# Recognizing a charged helical surface: a nanobody against Alpha-Rep4

The site on Alpha-Rep4, from Methanothrix, posed a mixed chemical problem. Its helices displayed greasy side chains among acids and arginines, so a binder had to cover nonpolar surface while accommodating charges of both signs.

Target sequence: MLGSVQYAGGENEVDRIERVDNRNSEDITDINNSEKVHSLIQVLMGNDDGRTRADAAMSLGEIGDASAIEPLIKALNDKDDRVRVGAAVALGRICDAKTVNPLIEALNDSVSMVRQLAAFSLSRIGDPRAVNPLIEALDDE

Starting nanobody: QVQLQESGGGLVQAGGSLRLSCAVSGIINDNYDMYWYRQAPGKQRELVAIILEGNIPFYADSAKGRFTISRDNTKNTVYLQMDNLKPEDTAVYYCNALYNGVHYWGQGTQVTVSS

Predicted complex (target, then binder):
């Protein structure tokens, strides 16, 4: 019926993945984390809408599993700016040297929030490669 | 266990202000990331503002200069101060916390800006 007219509202695939994990969290945490990471990577790389893919990116960053690094780097080039925001945050949380050059490229994103979060994530990582790019980004408005 | 409760929505005239609150329970003395989203009728849910560790805020272009996100750690509450409201700000506003690898959502609070 039309009683739930909140567009794109309700549970998405990330919500389902997270709800299942919560029900079983007291049993086997390592196995549940690996399955959760794989499911979230499939969501991020799949055909779900942008909010759902962005939610997956953010969750992967919070978990911090290294298997998410390459999917998240690819997500920095996603068509949807919400996904690019989520990827920039997530890569800064993981703090891996492999993420530095992709984040430097994100300093030139068309969306201001992506640029700001790329800069914040680079400062969190602290890799010397970002010093001059960050100085130039600060001169940009 | 973890619960988010939005409040502060309502009907306001264009040019007015509202302060939304997101009260968080079930998280003790952790810095967690908080996100404010909104969803207007017929549109996808969009990100409005973020507050990250160290209380560092980030804003969508639609919110810059008009909205301010802040956190009161003594009340475990995150706020979205919305000033100079416009009819296009009409939406359901949702807070979201990302904690221990899980997204927690509030139920949403309606903001309606009349012209």
């Amino acid at each position: 019926m039309l009683g739930s007219v909140q567009y794109a509202g309700g549970e998405n695939e990330v919500d389902r993945i997270e709800r299942v994990d919560n029900r079983n969290s007291e049993d086997i945490t390592d196995i549940n984390n690996s399955e959760k990471v794989h499911s979230l990577i499939q969501v991020l790389m799949g055909n779900d809408d942008g909010r759902t893919r962005a939610d997956a990116a953010m969750s992967l960053g919070e978990i911090g599993d290294a298997s998410a690094i390459e999917p998240l780097i690819k997500a920095l080039n996603d068509k949807d700016d919400r996904v690019r925001v989520g990827a920039a945050v997530a890569l800064g949380r993981i703090c891996d040297a492999k993420t530095v050059n992709p984040l430097i490229e994100a300093l030139n994103d068309s969306v201001s929030m992506v640029r700001q979060l790329a800069a914040f994530s680079l400062s969190r990582i602290g890799d010397p490669r970002a010093v001059n790019p960050l100085i130039e980004a600060l001169d940009d408005e | 266990q973890v619960q988010l409760q939005e409040s502060g929505g309502g009907l306001v005239q264009a040019g007015g202000s509202l302060r939304l609150s997101c009260a968080v329970s079930g998280i003790i003395n952790d810095n967690y990331d908080m996100y404010w989203y909104r969803q207007a009728p017929g549109k996808q849910r969009e990100l409005v503002a973020i507050i990250l560790e160290g209380n560092i805020p980030f804003y969508a272009d639609s919110a810059k200069g008009r909205f301010t996100i802040s956190r009161d750690n003594t009340k475990n509450t995150v706020y979205l101060q919305m000033d100079n409201l416009k009819p296009e700000d009409t939406a359901v506003y949702y807070c979201n916390a990302l904690y221990n690898g899980v997204h927690y959502w509030g139920q949403g609070t309606q903001v309606t800006v009349s012209s």

All structures and outcomes here were computed, so they are in silico predictions of binding and not measurements. Numbering is sequential along each chain and follows no antibody scheme. Each step modified the parent, the best design up to that point. Residues belong to the binder unless labelled as the target's.

## 1. L52P+L98N+V102A

L52 in CDR2 rested on target F120. In CDR3, L98 lay against target M58 and E62, and V102 against target E18. Predicted binding was far weaker, and the model found no reliable placement. Shrinking three nonpolar side chains at once probably left too little to cover the site.

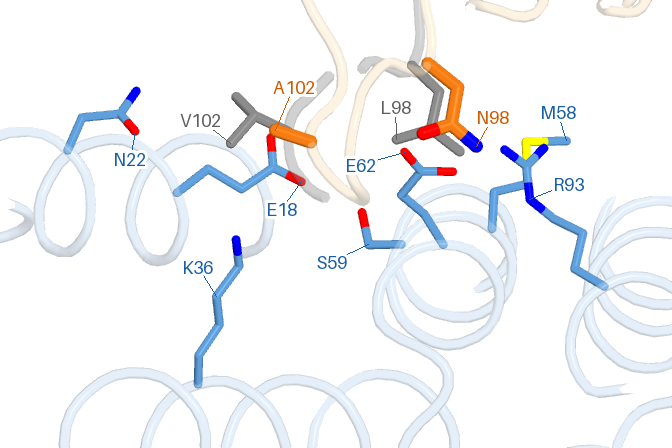
L98N and V102A, overlaid on the parent's pose near target E18, M58 and E62, with old side chains gray, new ones orange and target residues blue. The close-ups each come from a single predicted structure, whose polar contacts are dashed; the description keeps to bonds found in a majority of the models.

## 2. N29S+N100D

N29 in CDR1 had no lasting partner, while the backbone of N100 in CDR3 hydrogen-bonded to target E62. The pair was predicted to improve binding and was carried forward. S29 remained unengaged and D100 kept the same bond, so the contacts did not explain the gain.

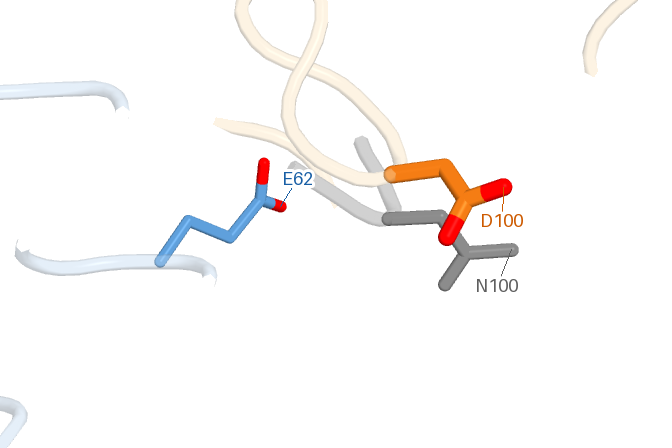
N100D beside target E62.

## 3. Y35R+I56V

Y35 in CDR1 leaned on target M58, and I56 in CDR2 on target F120. The variant underperformed in silico. Both replacements kept those partners, but framework L47 lost its contact with target V85. Arginine may have covered methionine less well than a flat aromatic ring, though the shorter valine could also have contributed.

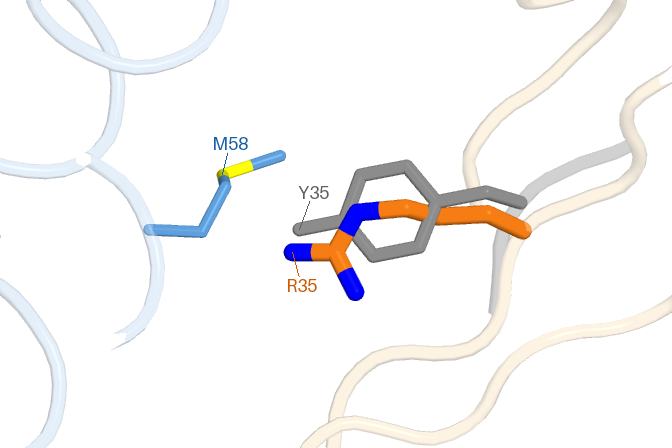
Y35R beside target M58.

## 4. Y35K+Y59R

Y35 covered target M58, and Y59 in CDR2 made a backbone hydrogen bond to target Q116. Predicted affinity was lower. K35 formed a salt bridge with target D55, while R59 only grazed target M113 and Q116. Framework K64 lost its bond to target S112, and H103 left target M58. An added ion pair apparently could not repay these losses.

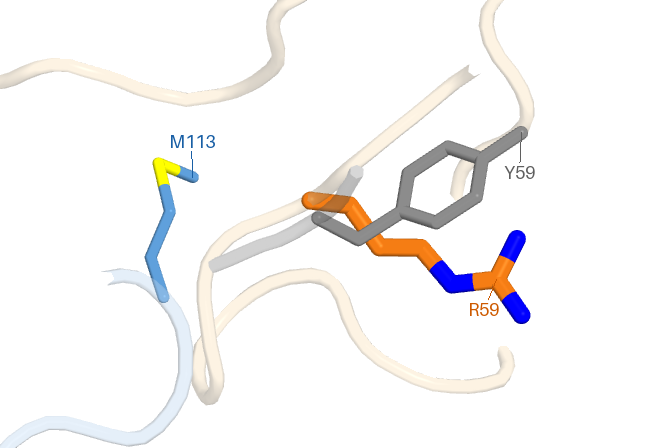
Y59R near target M113.

## 5. D33S+E53R

D33 in CDR1 formed a salt bridge with target R93, which E53 in CDR2 merely brushed. Predicted binding was stronger, and this variant became the parent. S33 had no persistent partner, but R53 paired with target E62, and the G101 backbone gained a hydrogen bond to target S59. The exchange of ion pairs may have seated CDR3 better, although neither substitution was tested alone.

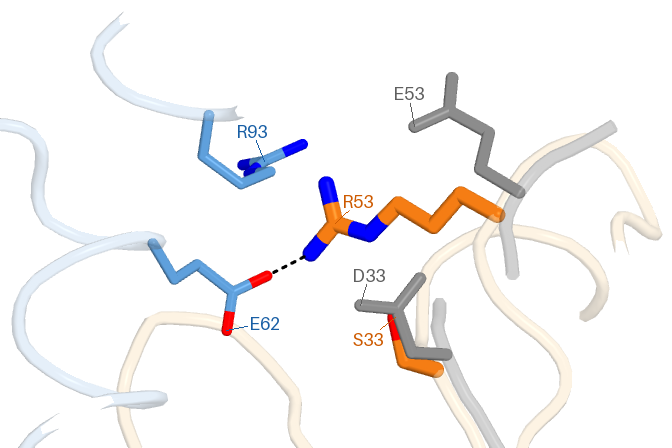
E53R and D33S with target E62 and R93.

## 6. L98Y+D100Y

L98 contacted target M58 and E62, and the D100 backbone bonded to that same glutamate. The substitutions were predicted to impair binding severely, leaving the binder's position uncertain. Two large rings probably crowded a loop that lay close to the target.

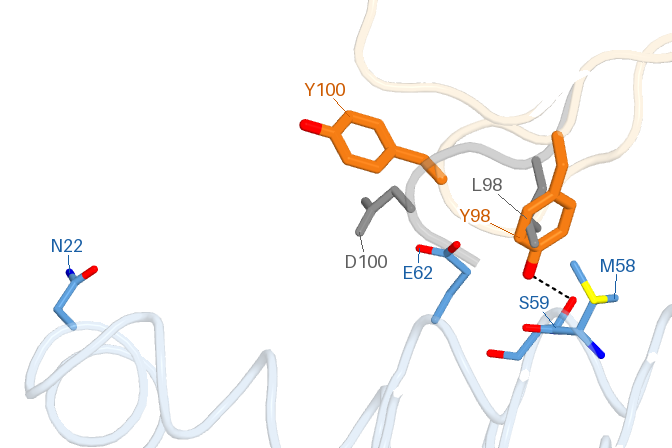
L98Y and D100Y near target M58, S59 and E62.

## 7. R53I+D100N

R53 and D100 both engaged target E62, by salt bridge and backbone hydrogen bond respectively. Predicted affinity was essentially unchanged, and the parent stayed. I53 only skimmed target E62 and R93, while N100 preserved the backbone bond. Neither charge appeared essential.

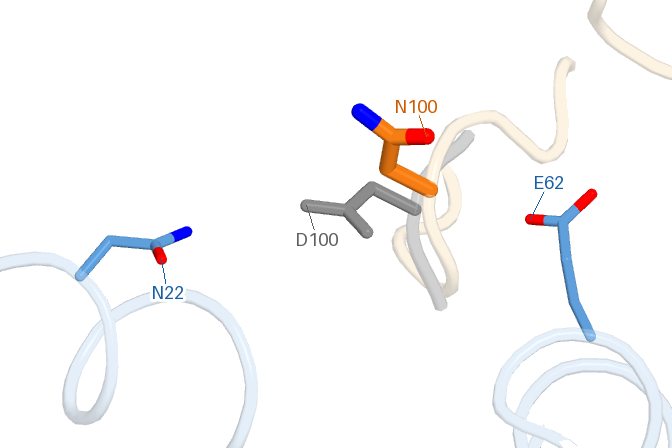
D100N near target N22 and E62.

## 8. Y59A+G101N

Y59 bonded through its backbone to target Q116, as did G101 in CDR3 to target S59 and E62. The variant underperformed badly in silico and had no credible docked arrangement. Asparagine may have been too large for so close a backbone approach, or removing the tyrosine ring may have unsettled CDR2.

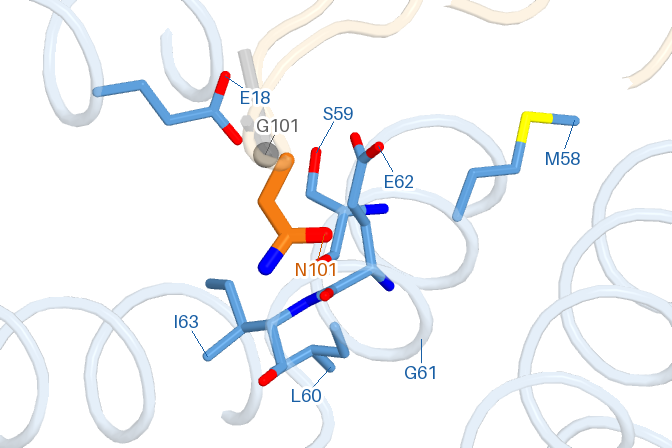
G101N, overlaid on the parent's pose near target S59, E62 and I63.

## 9. Y35H+L52S+L98T

Y35 and L98 shared target M58, with L98 also meeting target E62, while L52 covered target F120. Predicted binding was much weaker, and no dependable complex emerged. All three replacements were smaller and more polar, which plausibly stripped cover from both hydrophobic patches.

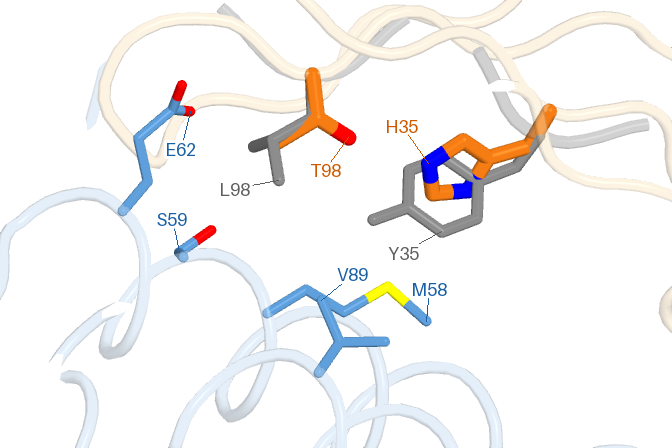
L98T and Y35H, overlaid on the parent's pose near target M58, E62 and V89.

## 10. F58I+L98Y

F58 in CDR2 spanned target Q116, L117 and F120, and L98 sat against target M58 and E62. Predicted affinity fell sharply, with no well-defined binding mode. Both replacements retained substantial nonpolar surface, suggesting that shape mattered as well as hydrophobicity.

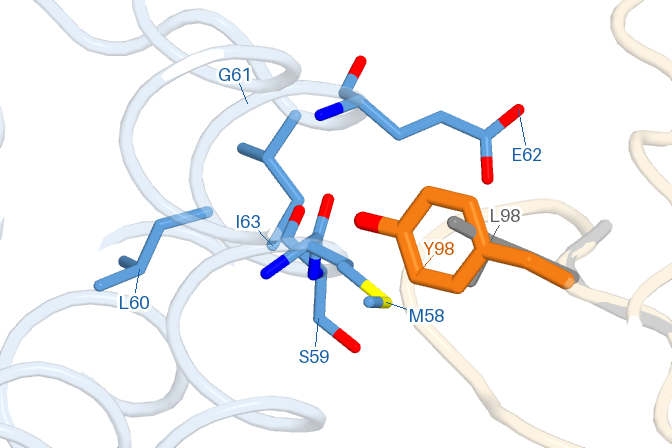
L98Y, overlaid on the parent's pose near target M58, S59 and E62.

## 11. F58I+L98V+H103T

F58 covered the patch around target F120, and L98 met target M58 and E62. H103 in CDR3 nestled against target D55 and M58, hydrogen-bonding to the target's D55 backbone and S59. The set was predicted to impair binding greatly. The nanobody docked differently, with I58 on target V43, V98 on target I63 and T103 just reaching target N33. The smaller, β-branched residues apparently could not hold the original orientation.

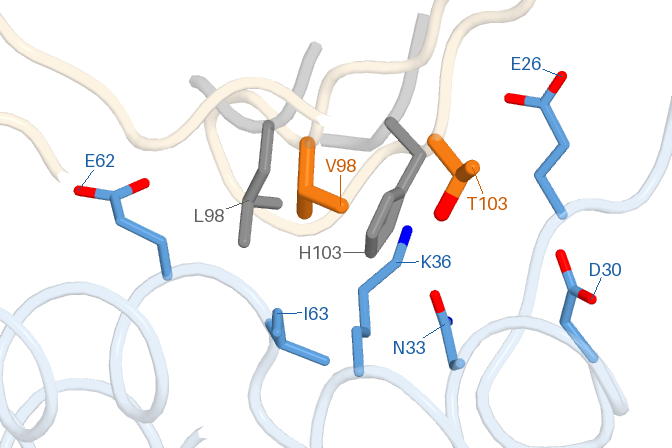
H103T and L98V near target N33, E62 and I63, with the parent overlaid on the variant's pose.

## 12. R53E+P57T

R53 was paired with target E62, while P57 in CDR2 had no regular contact. The variant performed about as well as the parent in silico and was not adopted. E53 lightly touched target R124, T57 stayed unengaged, and L52 gained contact with target V89. Position 53 seemed to accept either charge, perhaps because both acidic and basic partners lay nearby.

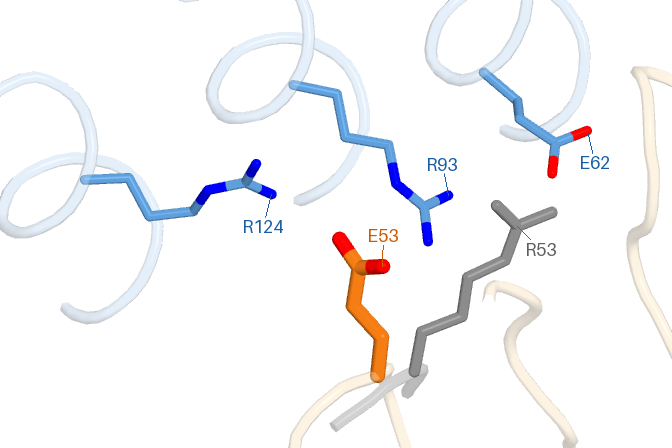
R53E among target E62, R93 and R124.

## 13. G54E+I56P+G101A

G54 in CDR2 had no consistent partner, I56 rested on target F120, and the G101 backbone bonded to target S59 and E62. The variant outperformed the parent in silico and replaced it.

E54 formed salt bridges with target R93 and R124, and P56 kept the contact with target F120. A101 retained the bond to target S59 and reached target I63, while L47 gained contact with target R82. Backbone bonds from positions 100 and 101 to target E62 were lost. Charge pairing, a well-placed methyl group and stiffer loops could each have helped.

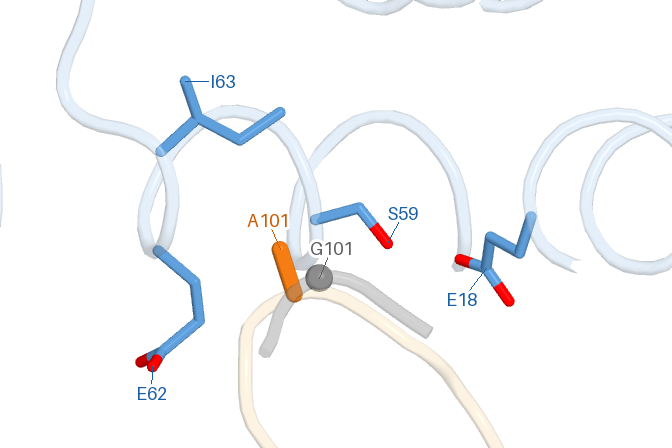
G101A near target S59, E62 and I63.

## 14. I28T+D30N+V102E

I28 and D30 in CDR1 made no sustained contact, and V102 lay against target E18. Predicted binding was comparable, so the parent remained. T28 and N30 stayed unengaged, while E102 paired with target K36. The D100 and A101 backbones bonded to target E62, but H103 lost its backbone bond to target E18. Gains and losses seemingly cancelled.

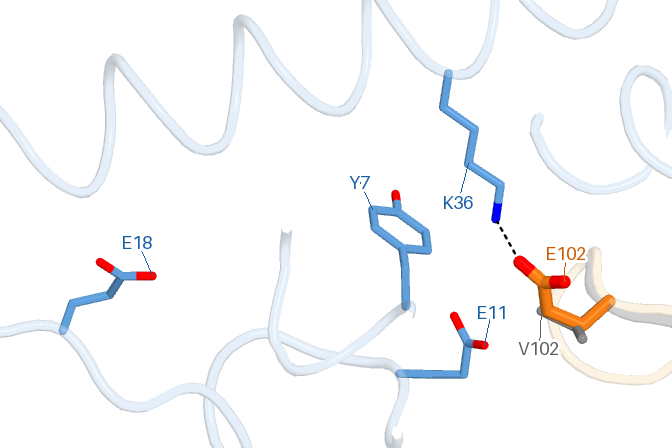
V102E near target E18 and K36.

## 15. S33G+Y35E+R53S

S33 grazed target R93, and Y35 covered target M58. R53 paired with target E62 while lying against the like-charged target R93. Predicted affinity was far lower, and the model could not settle on a placement. Since position 53 had tolerated other residues, the acid facing methionine was a likelier cause, though glycine may also have loosened CDR1.

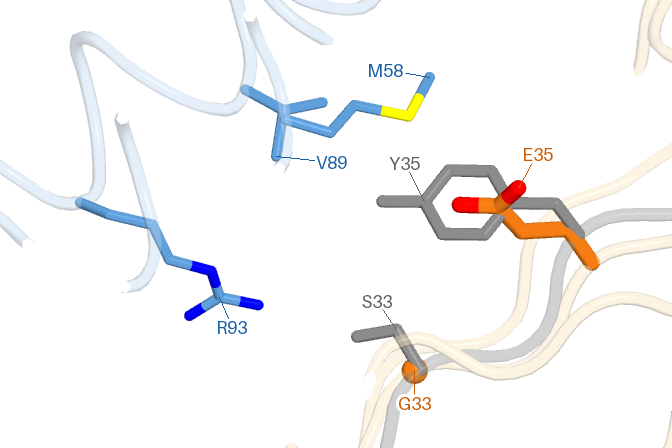
Y35E and S33G, overlaid on the parent's pose near target M58, V89 and R93.

## 16. Y35I+A101V

Y35 lay on target M58, while A101 bonded to target S59 and touched target I63. The pair was predicted to impair binding markedly. The binder shifted, leaving I35 hardly in contact with target M58 and V101 brushing target K36 and S59. H103 lost its backbone bond to target E18 and its contact with target M58. Isoleucine probably lacked the ring's reach, and valine may have wedged CDR3 outward.

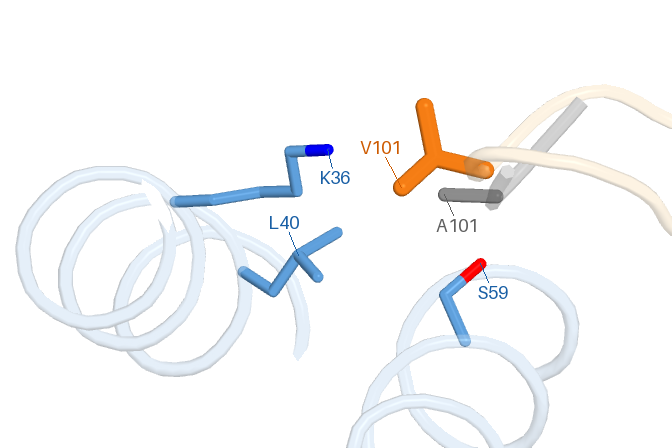
A101V near target K36, L40 and S59, with the parent overlaid on the variant's pose.

## 17. L52F+A101G+V102E

L52 contacted target F120, A101 target S59 and I63, and V102 target E18. Predicted binding was far weaker. In a displaced complex, F52 lay on target V89, G101 bonded to target S59 and E62, and E102 paired with target K36. CDR3 gained further contacts, but framework R45 and L47 let go of target R82, and L47 of target V85. G101 and E102 had each been tolerated before, which cast suspicion on the bulkier F52 without proving it responsible.

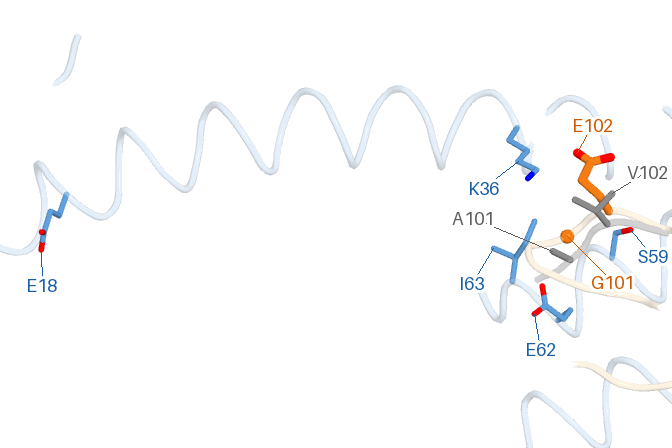
A101G and V102E near target E18, K36, S59 and E62.

## 18. R53W+H103Y

R53 engaged target E62 and R93. H103 fitted against target E18, D55 and M58, with hydrogen bonds to target E18, D55 and S59. The variant underperformed by a wide margin in silico. W53 lay against target R93 and R124, and Y103 still touched target D55 and M58 but lacked histidine's hydrogen bonds. The binder moved, and framework Q44 and L47 lost target R82. Tyrosine probably could not reproduce the imidazole's geometry, although tryptophan's bulk may have contributed.

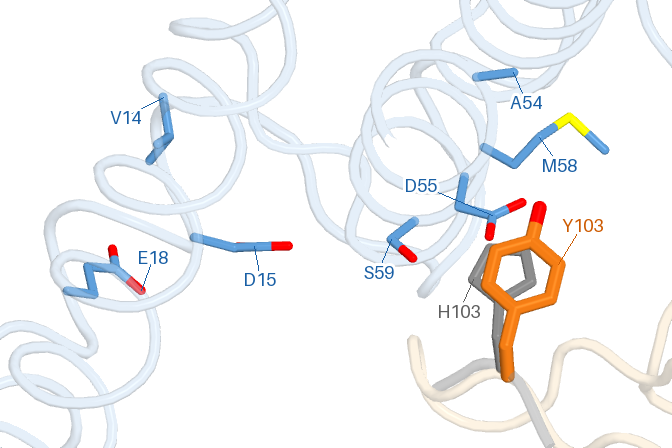
H103Y near target E18, D55, M58 and S59.

## The resulting design

The best design came from step 13 and carried N29S+D33S+E53R+G54E+I56P+N100D+G101A. Its interface was modelled with confidence, and its predicted binding was far stronger than that of the starting nanobody.

Final sequence: QVQLQESGGGLVQAGGSLRLSCAVSGIISDNYSMYWYRQAPGKQRELVAIILRENPPFYADSAKGRFTISRDNTKNTVYLQMDNLKPEDTAVYYCNALYDAVHYWGQGTQVTVSS

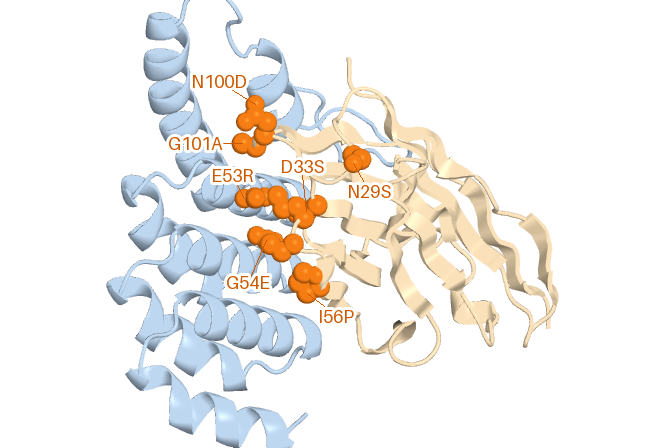
The whole final complex, with the target pale blue, the binder pale orange and side chains that differ from the start as orange spheres.

## What the predictions favored

The predictions favored closely fitted cover over two hydrophobic patches: aromatic Y35 and aliphatic L98 at target M58, and L52 and F58 around target F120. They also favored H103 for hydrogen bonding beside target D55 and S59. Every variant altering one of these residues had weaker predicted binding, although each carried other substitutions too. L47 and I50 added nonpolar contact with target M113, while Q44 and R45 held target R82.

The best design also placed an acid at position 54 toward target R93 and R124, proline at 56 against target F120, and a small residue at 101 beside target S59 and I63. Positions 53 and 102 were more permissive and accepted charged side chains.

The predictions argued against charge at 35, anything larger than alanine at 101, and reshaping the side chains over either hydrophobic patch, even in variants that gained a salt bridge.